Designing a minibinder for the DNA ligase D 3'-phosphoesterase domain

The target was a DNA ligase D 3'-phosphoesterase domain-containing protein from Nocardioides.

Target sequence: MSASIFVVQRHRATTLHFDLRLEVDGVLASWAVPKEPSTDPQVKRLAVQVDDHELAHATYEDENKSIWDHGTYDSLTEPDAATAIAAGHLKFELHGARLTGVFALTRTRMNGDPKNWILVKVSGHGG

Starting binder sequence: SHKAMRELEKAFDEADKVMQKFYKKNGGKITEFTPEMQKAKKKMPSKLDREIFIALFKVYKELSQ

A model of the two together, with the target as the first chain:
């Protein structure tokens, strides 16, 4: 199993949000998370999928965008992260400075929109 | 749009507050959609809130298995 990178960028746009990005097949699969990601299993976060970004974006910073966390991740959903994301459910382990342990992203059809996901920390798995 | 995102986020927080009450009552577990949850869902003010409540139930249930 090879580890891929993840990054969370803190982005001060019209409103503050956090961009969660996971390296998948040479690009960054990306979600806009309106609230700070959390390692508390009681916390559920809305995560809105956005367009994939090029890998070089993982280190991008400017006056309004900074690296909030980064590291590697392991997909825990077979057979791989790309297939899991396409199917709408990815369980993964983060190895960051702030975010550690097992998380899940689950697609919902809230508001009739398949871009709406829920991000959660899985209890009992560190972090 | 930013307005649509804020409306969705607000409805999400409202629905999650209700689900959190059940989560705490059940000792940090959600395994079934109980009559009490169905009653709470029926009292929600909008279709969006109710849809989010169901989506949250499914996520909470998966995490309890």
């Amino acid at each position: 199993m090879s580890a891929s990178i993840f990054v969370v960028q803190r982005h001060r746009a019209t409103t503050l949000h956090f961009d969660l990005r996971l390296e998948v097949d040479g690009v960054l699969a990306s979600w806009a998370v309106p609230k700070e990601p959390s390692t508390d299993p009681q916390v559920k976060r809305l995560a809105v999928q956005v367009d994939d970004h090029e890998l070089a974006h993982a280190t991008y910073e400017d006056e309004n965008k900074s690296i909030w966390d980064h590291g590697t991740y392991d997909s825990l959903t077979e057979p791989d992260a790309a297939t899991a994301i396409a199917a709408g459910h990815l369980k993964f382990e983060l190895h960051g400075a702030r975010l550690t342990g097992v998380f899940a992203l689950t697609r919902t059809r809230m508001n009739g929109d398949p871009k709406n996901w829920i991000l959660v920390k899985v209890s009992g798995h560190g972090g | 749009s930013h307005k649509a995102m804020r409306e969705l986020e607000k409805a999400f927080d409202e629905a999650d507050k209700v689900m959190q009450k059940f989560y705490k009552k059940n000792g940090g577990k959600i395994t079934e959609f109980t009559p009490e949850m169905q009653k709470a869902k029926k009292k929600m003010p909008s279709k969006l809130d109710r849809e989010i409540f169901i989506a949250l139930f499914k996520v909470y249930k998966e995490l309890s298995q």

All structures and binding effects described here were predicted by computation, and none was measured.

1. Changing the binder's leucine 48 to aspartate, in helix 3, was predicted to leave affinity about the same. Both side chains rested against the target's Asn111, suggesting that this contact did not need a hydrophobic partner. Binder Tyr23 also lost touch with target Gln42. The starting sequence remained the working design.

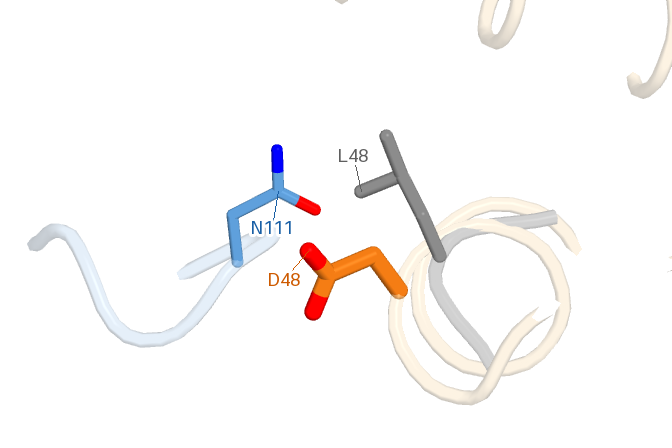
Leucine 48 to aspartate, with the old side chain in gray, the new one in orange and the target's Asn111 in blue. Dashes in these pictures mark polar contacts in a single prediction; the discussion ignores those that don't recur across predictions.

2. Isoleucine 52 to leucine, also in helix 3, made little difference to the predicted stability of the complex. Either isomer offered a nonpolar surface to the target's Met110. Binder Phe12 slipped off that methionine and binder Leu48 off target Asn111, at no apparent cost. The edit was not kept.

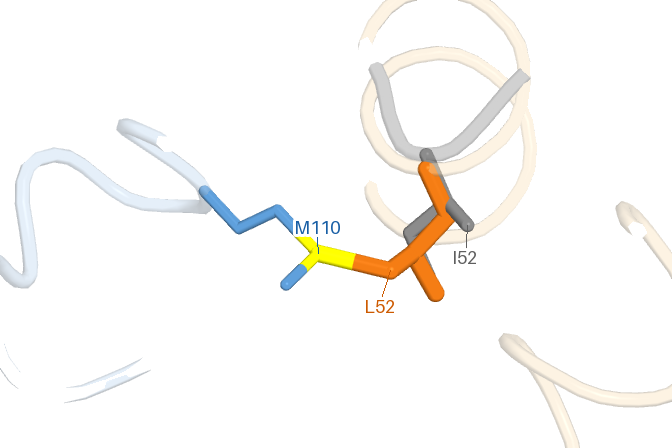
Isoleucine 52 to leucine, beside the target's Met110.

3. With alanine 55 to threonine in helix 3, expected affinity was essentially unchanged. Threonine lay against the target's Thr108 and Met110, as alanine had, so there seemed to be room for a slightly larger, more polar residue. Binder Glu9 gained a salt bridge to target Lys35, while binder Leu56 parted from target Ile118. Alanine stayed.

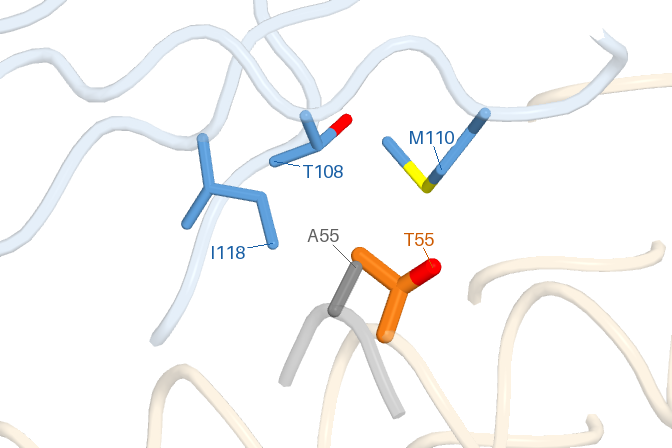
Alanine 55 to threonine, with target residues Thr108, Met110 and Ile118.

4. Phenylalanine 12 to arginine, in helix 1, was predicted to destabilize the complex severely. The phenyl ring had nestled among the target's Lys44, Arg45, Leu46, Met110 and Ile118, whereas the arginine design could not be placed reliably on the target. A positive charge probably suited neither the hydrophobic residues of this patch nor its basic ones. Phenylalanine was retained.

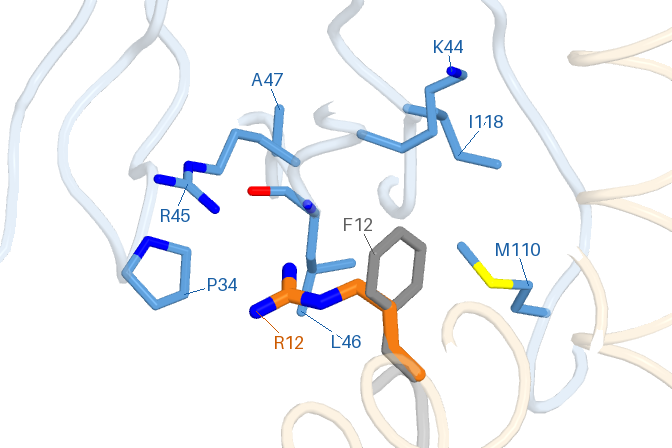
Phenylalanine 12 to arginine, overlaid on the earlier design's pose, with target residues including Lys44, Arg45, Leu46, Met110 and Ile118.

5. Glutamate 9 to glutamine, in helix 1, was expected to enhance affinity greatly. Glutamate had touched only Pro34 of the target, and glutamine reached Lys35 and Leu46 as well. A neutral amide is easier to take out of water than a carboxylate, which may have let it settle beside the hydrophobic leucine. This became the working design.

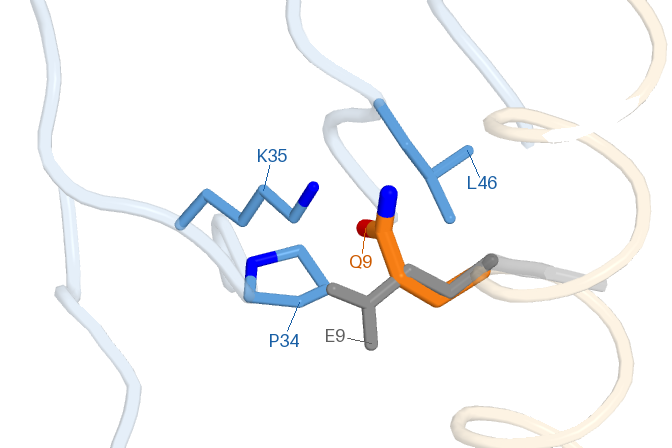
Glutamate 9 to glutamine, with the target's Pro34, Lys35 and Leu46.

6. Histidine 2 to threonine, near the start of helix 1, gave a design expected to bind about as well as the working design. Both residues leaned on Thr14 in a target loop, so the imidazole ring appeared to supply nothing special. Histidine was left in place.

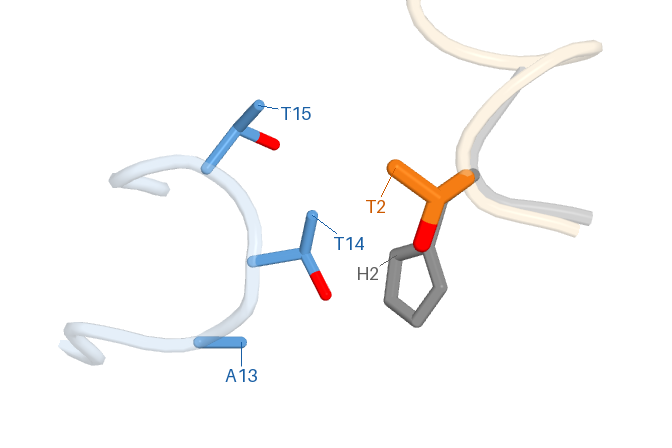
Histidine 2 to threonine, near target residues Ala13, Thr14 and Thr15.

7. Glutamine 9 to leucine was expected to reduce affinity sharply. Leucine still met the target's Pro34 and Lys35 but no longer its Leu46, and binder Met5 came away from target Pro34. Removing the charge at position 9 was evidently not sufficient in itself; glutamine's longer reach or its polar tip probably mattered too. The working design kept Gln9.

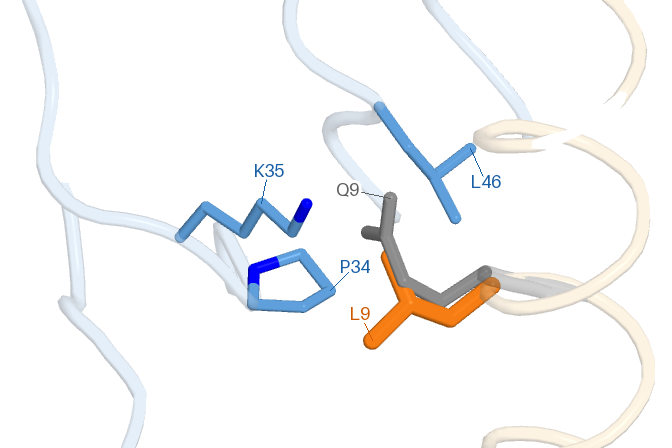
Glutamine 9 to leucine, with target residues Pro34, Lys35 and Leu46.

8. Glutamine 9 to alanine, paired with glutamate 51 to glutamine in helix 3, was predicted to destabilize the complex. Alanine kept the contact with target Pro34 but fell short of Lys35 and Leu46. Binder Gln51 preserved the hydrogen bond to the backbone of target Asn111. The lost packing pointed toward position 9, although neither edit was tested alone. Both were dropped.

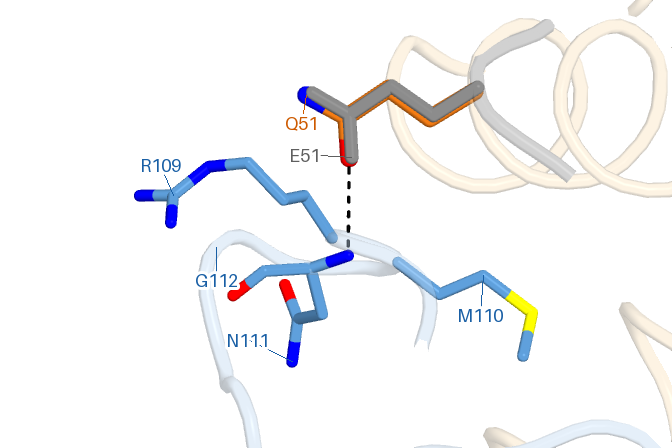
Glutamate 51 to glutamine, beside the target's Arg109, Met110, Asn111 and Gly112.

9. The design changing valine 59 to leucine, in helix 3, was expected to be a weaker binder. Both side chains pressed against Ile118 on a target strand, so the contacts did not explain the difference. The more compact valine may simply have fitted better, and it was retained.

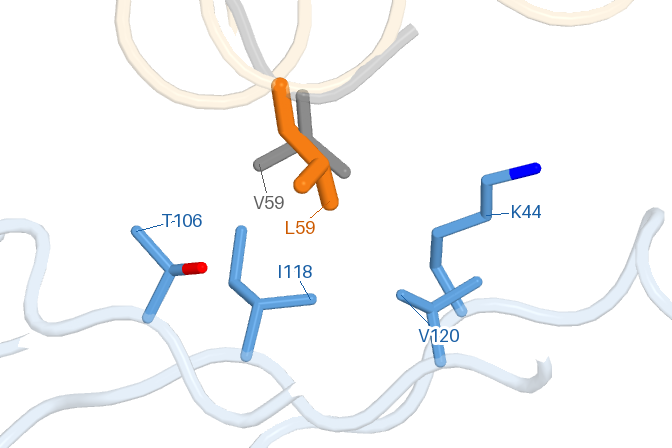
Valine 59 to leucine, with target residues Lys44, Thr106, Ile118 and Val120.

10. Leucine 8 to valine in helix 1, together with isoleucine 52 to tryptophan, had no clear effect on predicted affinity. Valine maintained the contact with target Leu46. Where isoleucine had met only the target's Met110, tryptophan also covered Leu46, Asn116 and Ile118. Binder Leu48 and Glu51 gained contact with Met110 as binder Phe12 lost it, and Leu48 left target Asn111. The wider footprint brought no net benefit, though the edits could have offset each other. Neither was adopted.

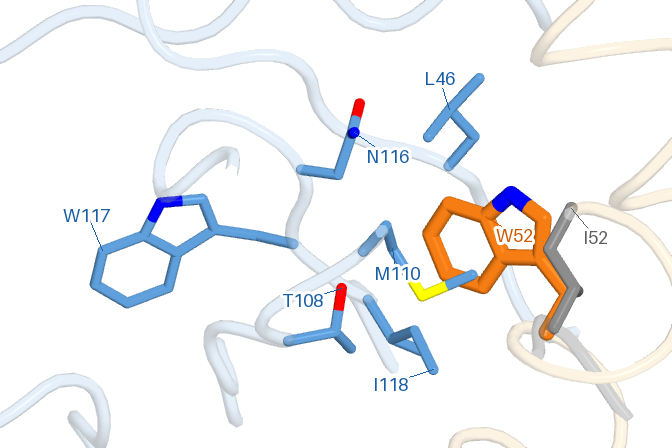
Isoleucine 52 to tryptophan, among target residues including Leu46, Met110, Asn116 and Ile118.

11. Leucine 56 to tyrosine, in helix 3, was predicted to destabilize the complex greatly. Leucine had been seated against the target's Lys44 and Ile118, and with tyrosine no dependable bound arrangement emerged. The long, rigid phenol was plausibly too bulky for that space. Leucine stayed.

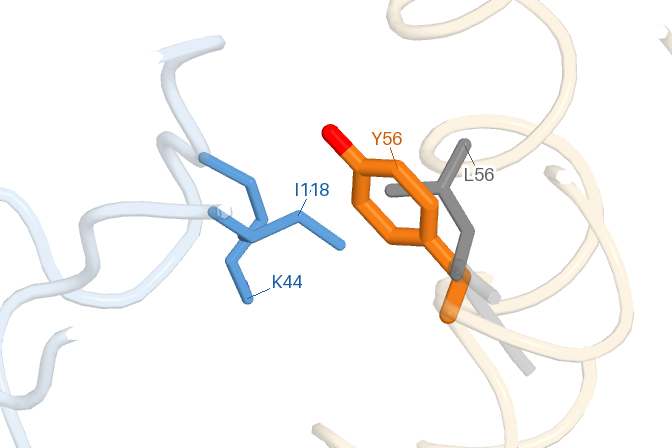
Leucine 56 to tyrosine, beside the target's Lys44 and Ile118.

12. A design combining phenylalanine 12 to tyrosine with leucine 48 to phenylalanine was expected to be a much weaker binder. Tyrosine kept all the original ring's partners and added a hydrogen bond to the backbone of target Lys44, but binder Leu56 lost its contact with that lysine. Binder Phe48 rested on target Asn111, as leucine had. These modest shifts did not readily account for so large a loss. The pair was set aside.

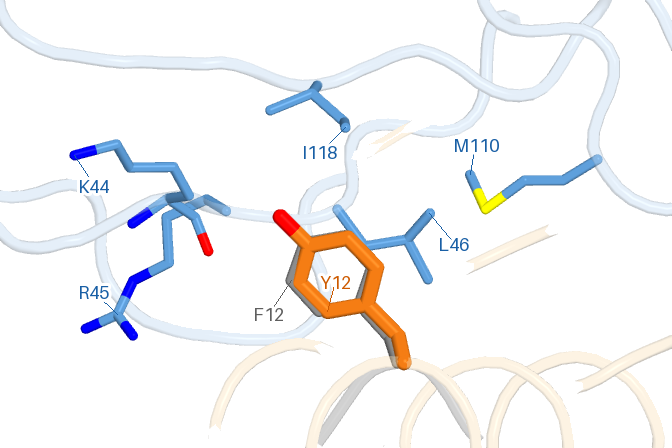
Phenylalanine 12 to tyrosine, with the target's Lys44, Arg45, Leu46, Met110 and Ile118.

13. Phenylalanine 12 to tyrosine alone was expected to reduce affinity. The hydrogen bond to the target's Lys44 backbone formed again, and binder Leu56 again separated from Lys44, while binder Met5 picked up target Ala32. Accommodating the hydroxyl may have cost more than its bond returned. The milder loss than in design 12 suggested that Phe48 had added a penalty there. Phe12 remained in the working design.

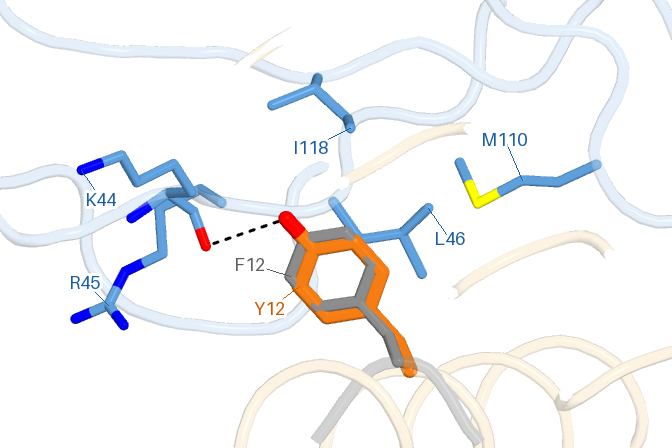
Phenylalanine 12 to tyrosine as a single edit, among target residues Lys44, Arg45, Leu46, Met110 and Ile118.

14. Valine 59 to tryptophan was predicted to destabilize the complex. The indole spread beyond the target's Ile118 to Lys44, Thr106 and Val120. Binder Asp16 gained a salt bridge to Lys44, and binder Met5 touched target Ala32. Along helix 3, however, Glu51 lost its hydrogen bond to target Asn111, Ala55 left target Thr108, and Leu56 left target Lys44. The large ring may have wedged the helix out of position, consistent with the earlier preference for valine over leucine. The edit was discarded.

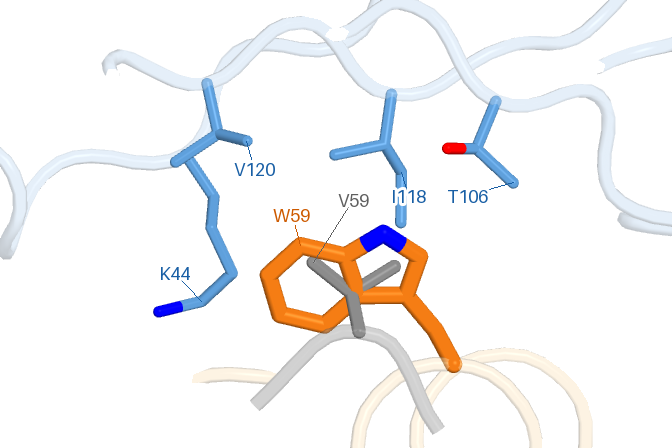
Valine 59 to tryptophan, with the target's Lys44, Thr106, Ile118 and Val120.

15. Methionine 5 to glutamine and glutamine 20 to tyrosine, both in helix 1, were together expected to reduce affinity steeply. Methionine had covered the target's nonpolar Pro34 and Val48, but its polar replacement found no lasting partner, and binder Gln9 lost target Leu46. Tyrosine lay against target Gln42 and hydrogen-bonded to it, replacing a bond to that residue's backbone. Lost hydrophobic packing was a plausible cause, but the edits' effects could not be separated. Neither was carried forward.

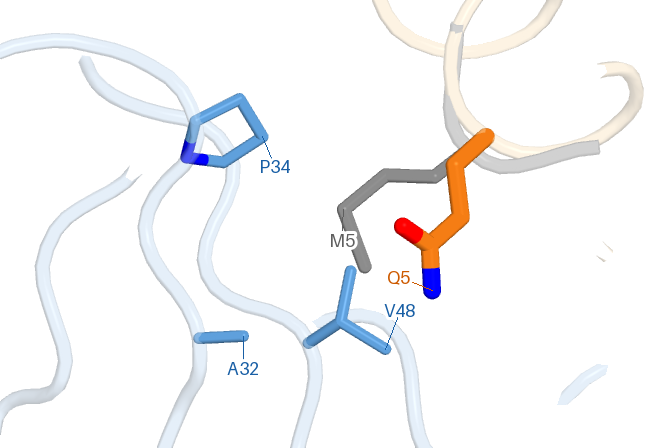
Methionine 5 to glutamine, near target residues Ala32, Pro34 and Val48.

16. Glutamine 9 to serine with aspartate 13 to tryptophan, a turn apart on helix 1, was predicted to destabilize the complex strongly. Serine reached only the target's Pro34, giving up Lys35 and Leu46. Aspartate had formed a salt bridge with Lys35, which the uncharged tryptophan merely grazed. Both edits thus loosened the hold on the same lysine, and either could have contributed. The working design was unchanged.

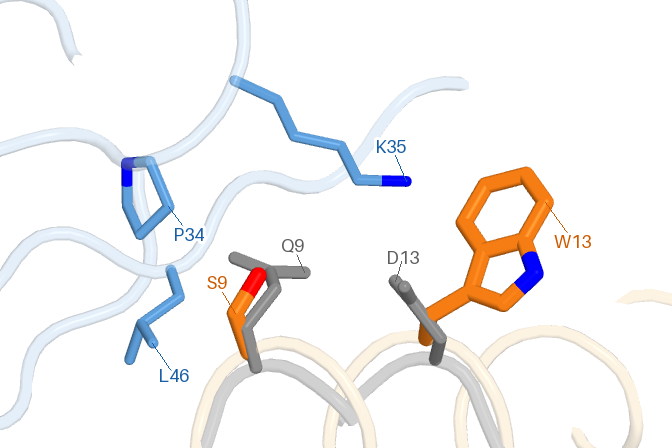
Glutamine 9 to serine and aspartate 13 to tryptophan, with the target's Pro34, Lys35 and Leu46.

17. Leucine 63 to glutamine, near the end of helix 3, was predicted to stabilize the complex. Leucine had rested on the target's Val120 and Val122. Glutamine instead hydrogen-bonded to target Lys44 and to the backbone of target Pro41 and Lys121. An amide can both donate and accept hydrogen bonds, which probably suited these polar groups. Binder Val59 also gained packing against target Lys44 and Val120, and binder Met5 against target Ala32. Gln63 joined Gln9 in the working design.

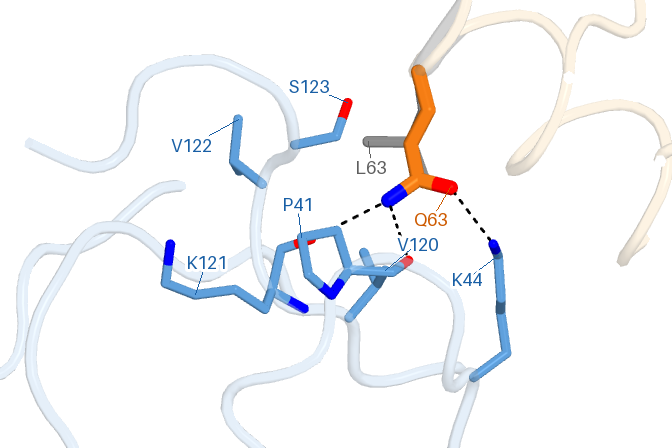
Leucine 63 to glutamine, with target residues including Pro41, Lys44, Val120, Lys121 and Val122.

18. The design pairing tyrosine 23 to serine in helix 1 with isoleucine 52 to alanine was expected to be a stronger binder. Serine gave up tyrosine's contact with target Gln42, while alanine still touched target Met110. Binder Leu8 gained the target's Met110 and Asn116, binder Ala55 gained Met110, and binder Met5 lost target Ala32. Smaller side chains may have let their neighbours close around Met110, though neither edit could be credited alone. Both were kept.

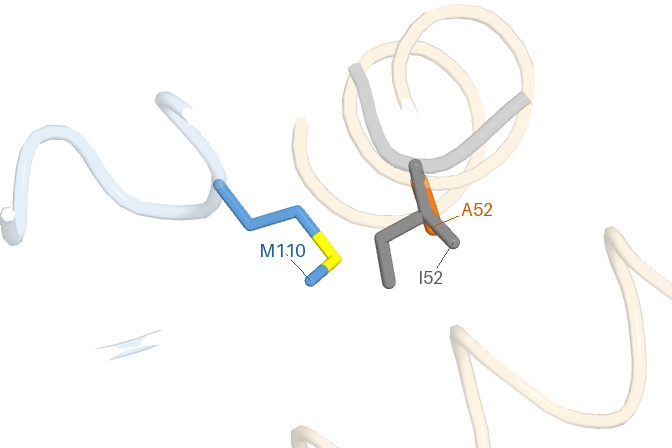
Isoleucine 52 to alanine, beside the target's Met110.

Design 18 was the best overall and was predicted to bind far more strongly than the start, with a confidently modelled interface. It carried glutamate 9 to glutamine, tyrosine 23 to serine, isoleucine 52 to alanine and leucine 63 to glutamine.

Final binder sequence: SHKAMRELQKAFDEADKVMQKFSKKNGGKITEFTPEMQKAKKKMPSKLDREAFIALFKVYKEQSQ

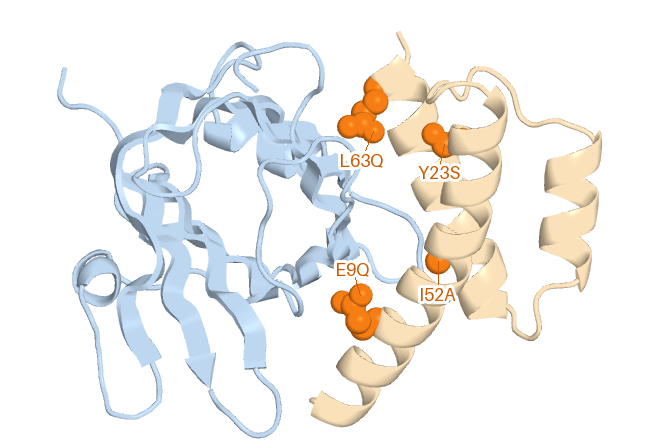
The whole final complex, with the target in pale blue, the binder in pale orange and the side chains that differ from the start as orange spheres.

The predictions favored a binder whose helices 1 and 3 laid closely fitted hydrophobic side chains on the target, with polar contacts around them. On helix 1, that meant phenylalanine at position 12, against the target's Leu46, Met110 and Ile118, and glutamine at 9, spanning the target's Pro34, Lys35 and Leu46. Nonpolar Met5 and acidic Asp13, the partner of target Lys35, also seemed worth preserving, although that evidence came from paired edits.

On helix 3, the predictions favored leucine at 56 and compact valine at 59, both facing target Lys44 and Ile118, and a hydrogen-bonding glutamine at 63. Position 52 accepted a range of sizes and did best as alanine alongside serine at 23. Positions 2, 48 and 55 tolerated the small polar residues tried. The choices to avoid were arginine or tyrosine at 12, glutamate, leucine and probably short side chains at 9, and extra bulk at 56 or 59. Additional contacts alone did not ensure higher predicted affinity, particularly when neighbouring residues lost theirs.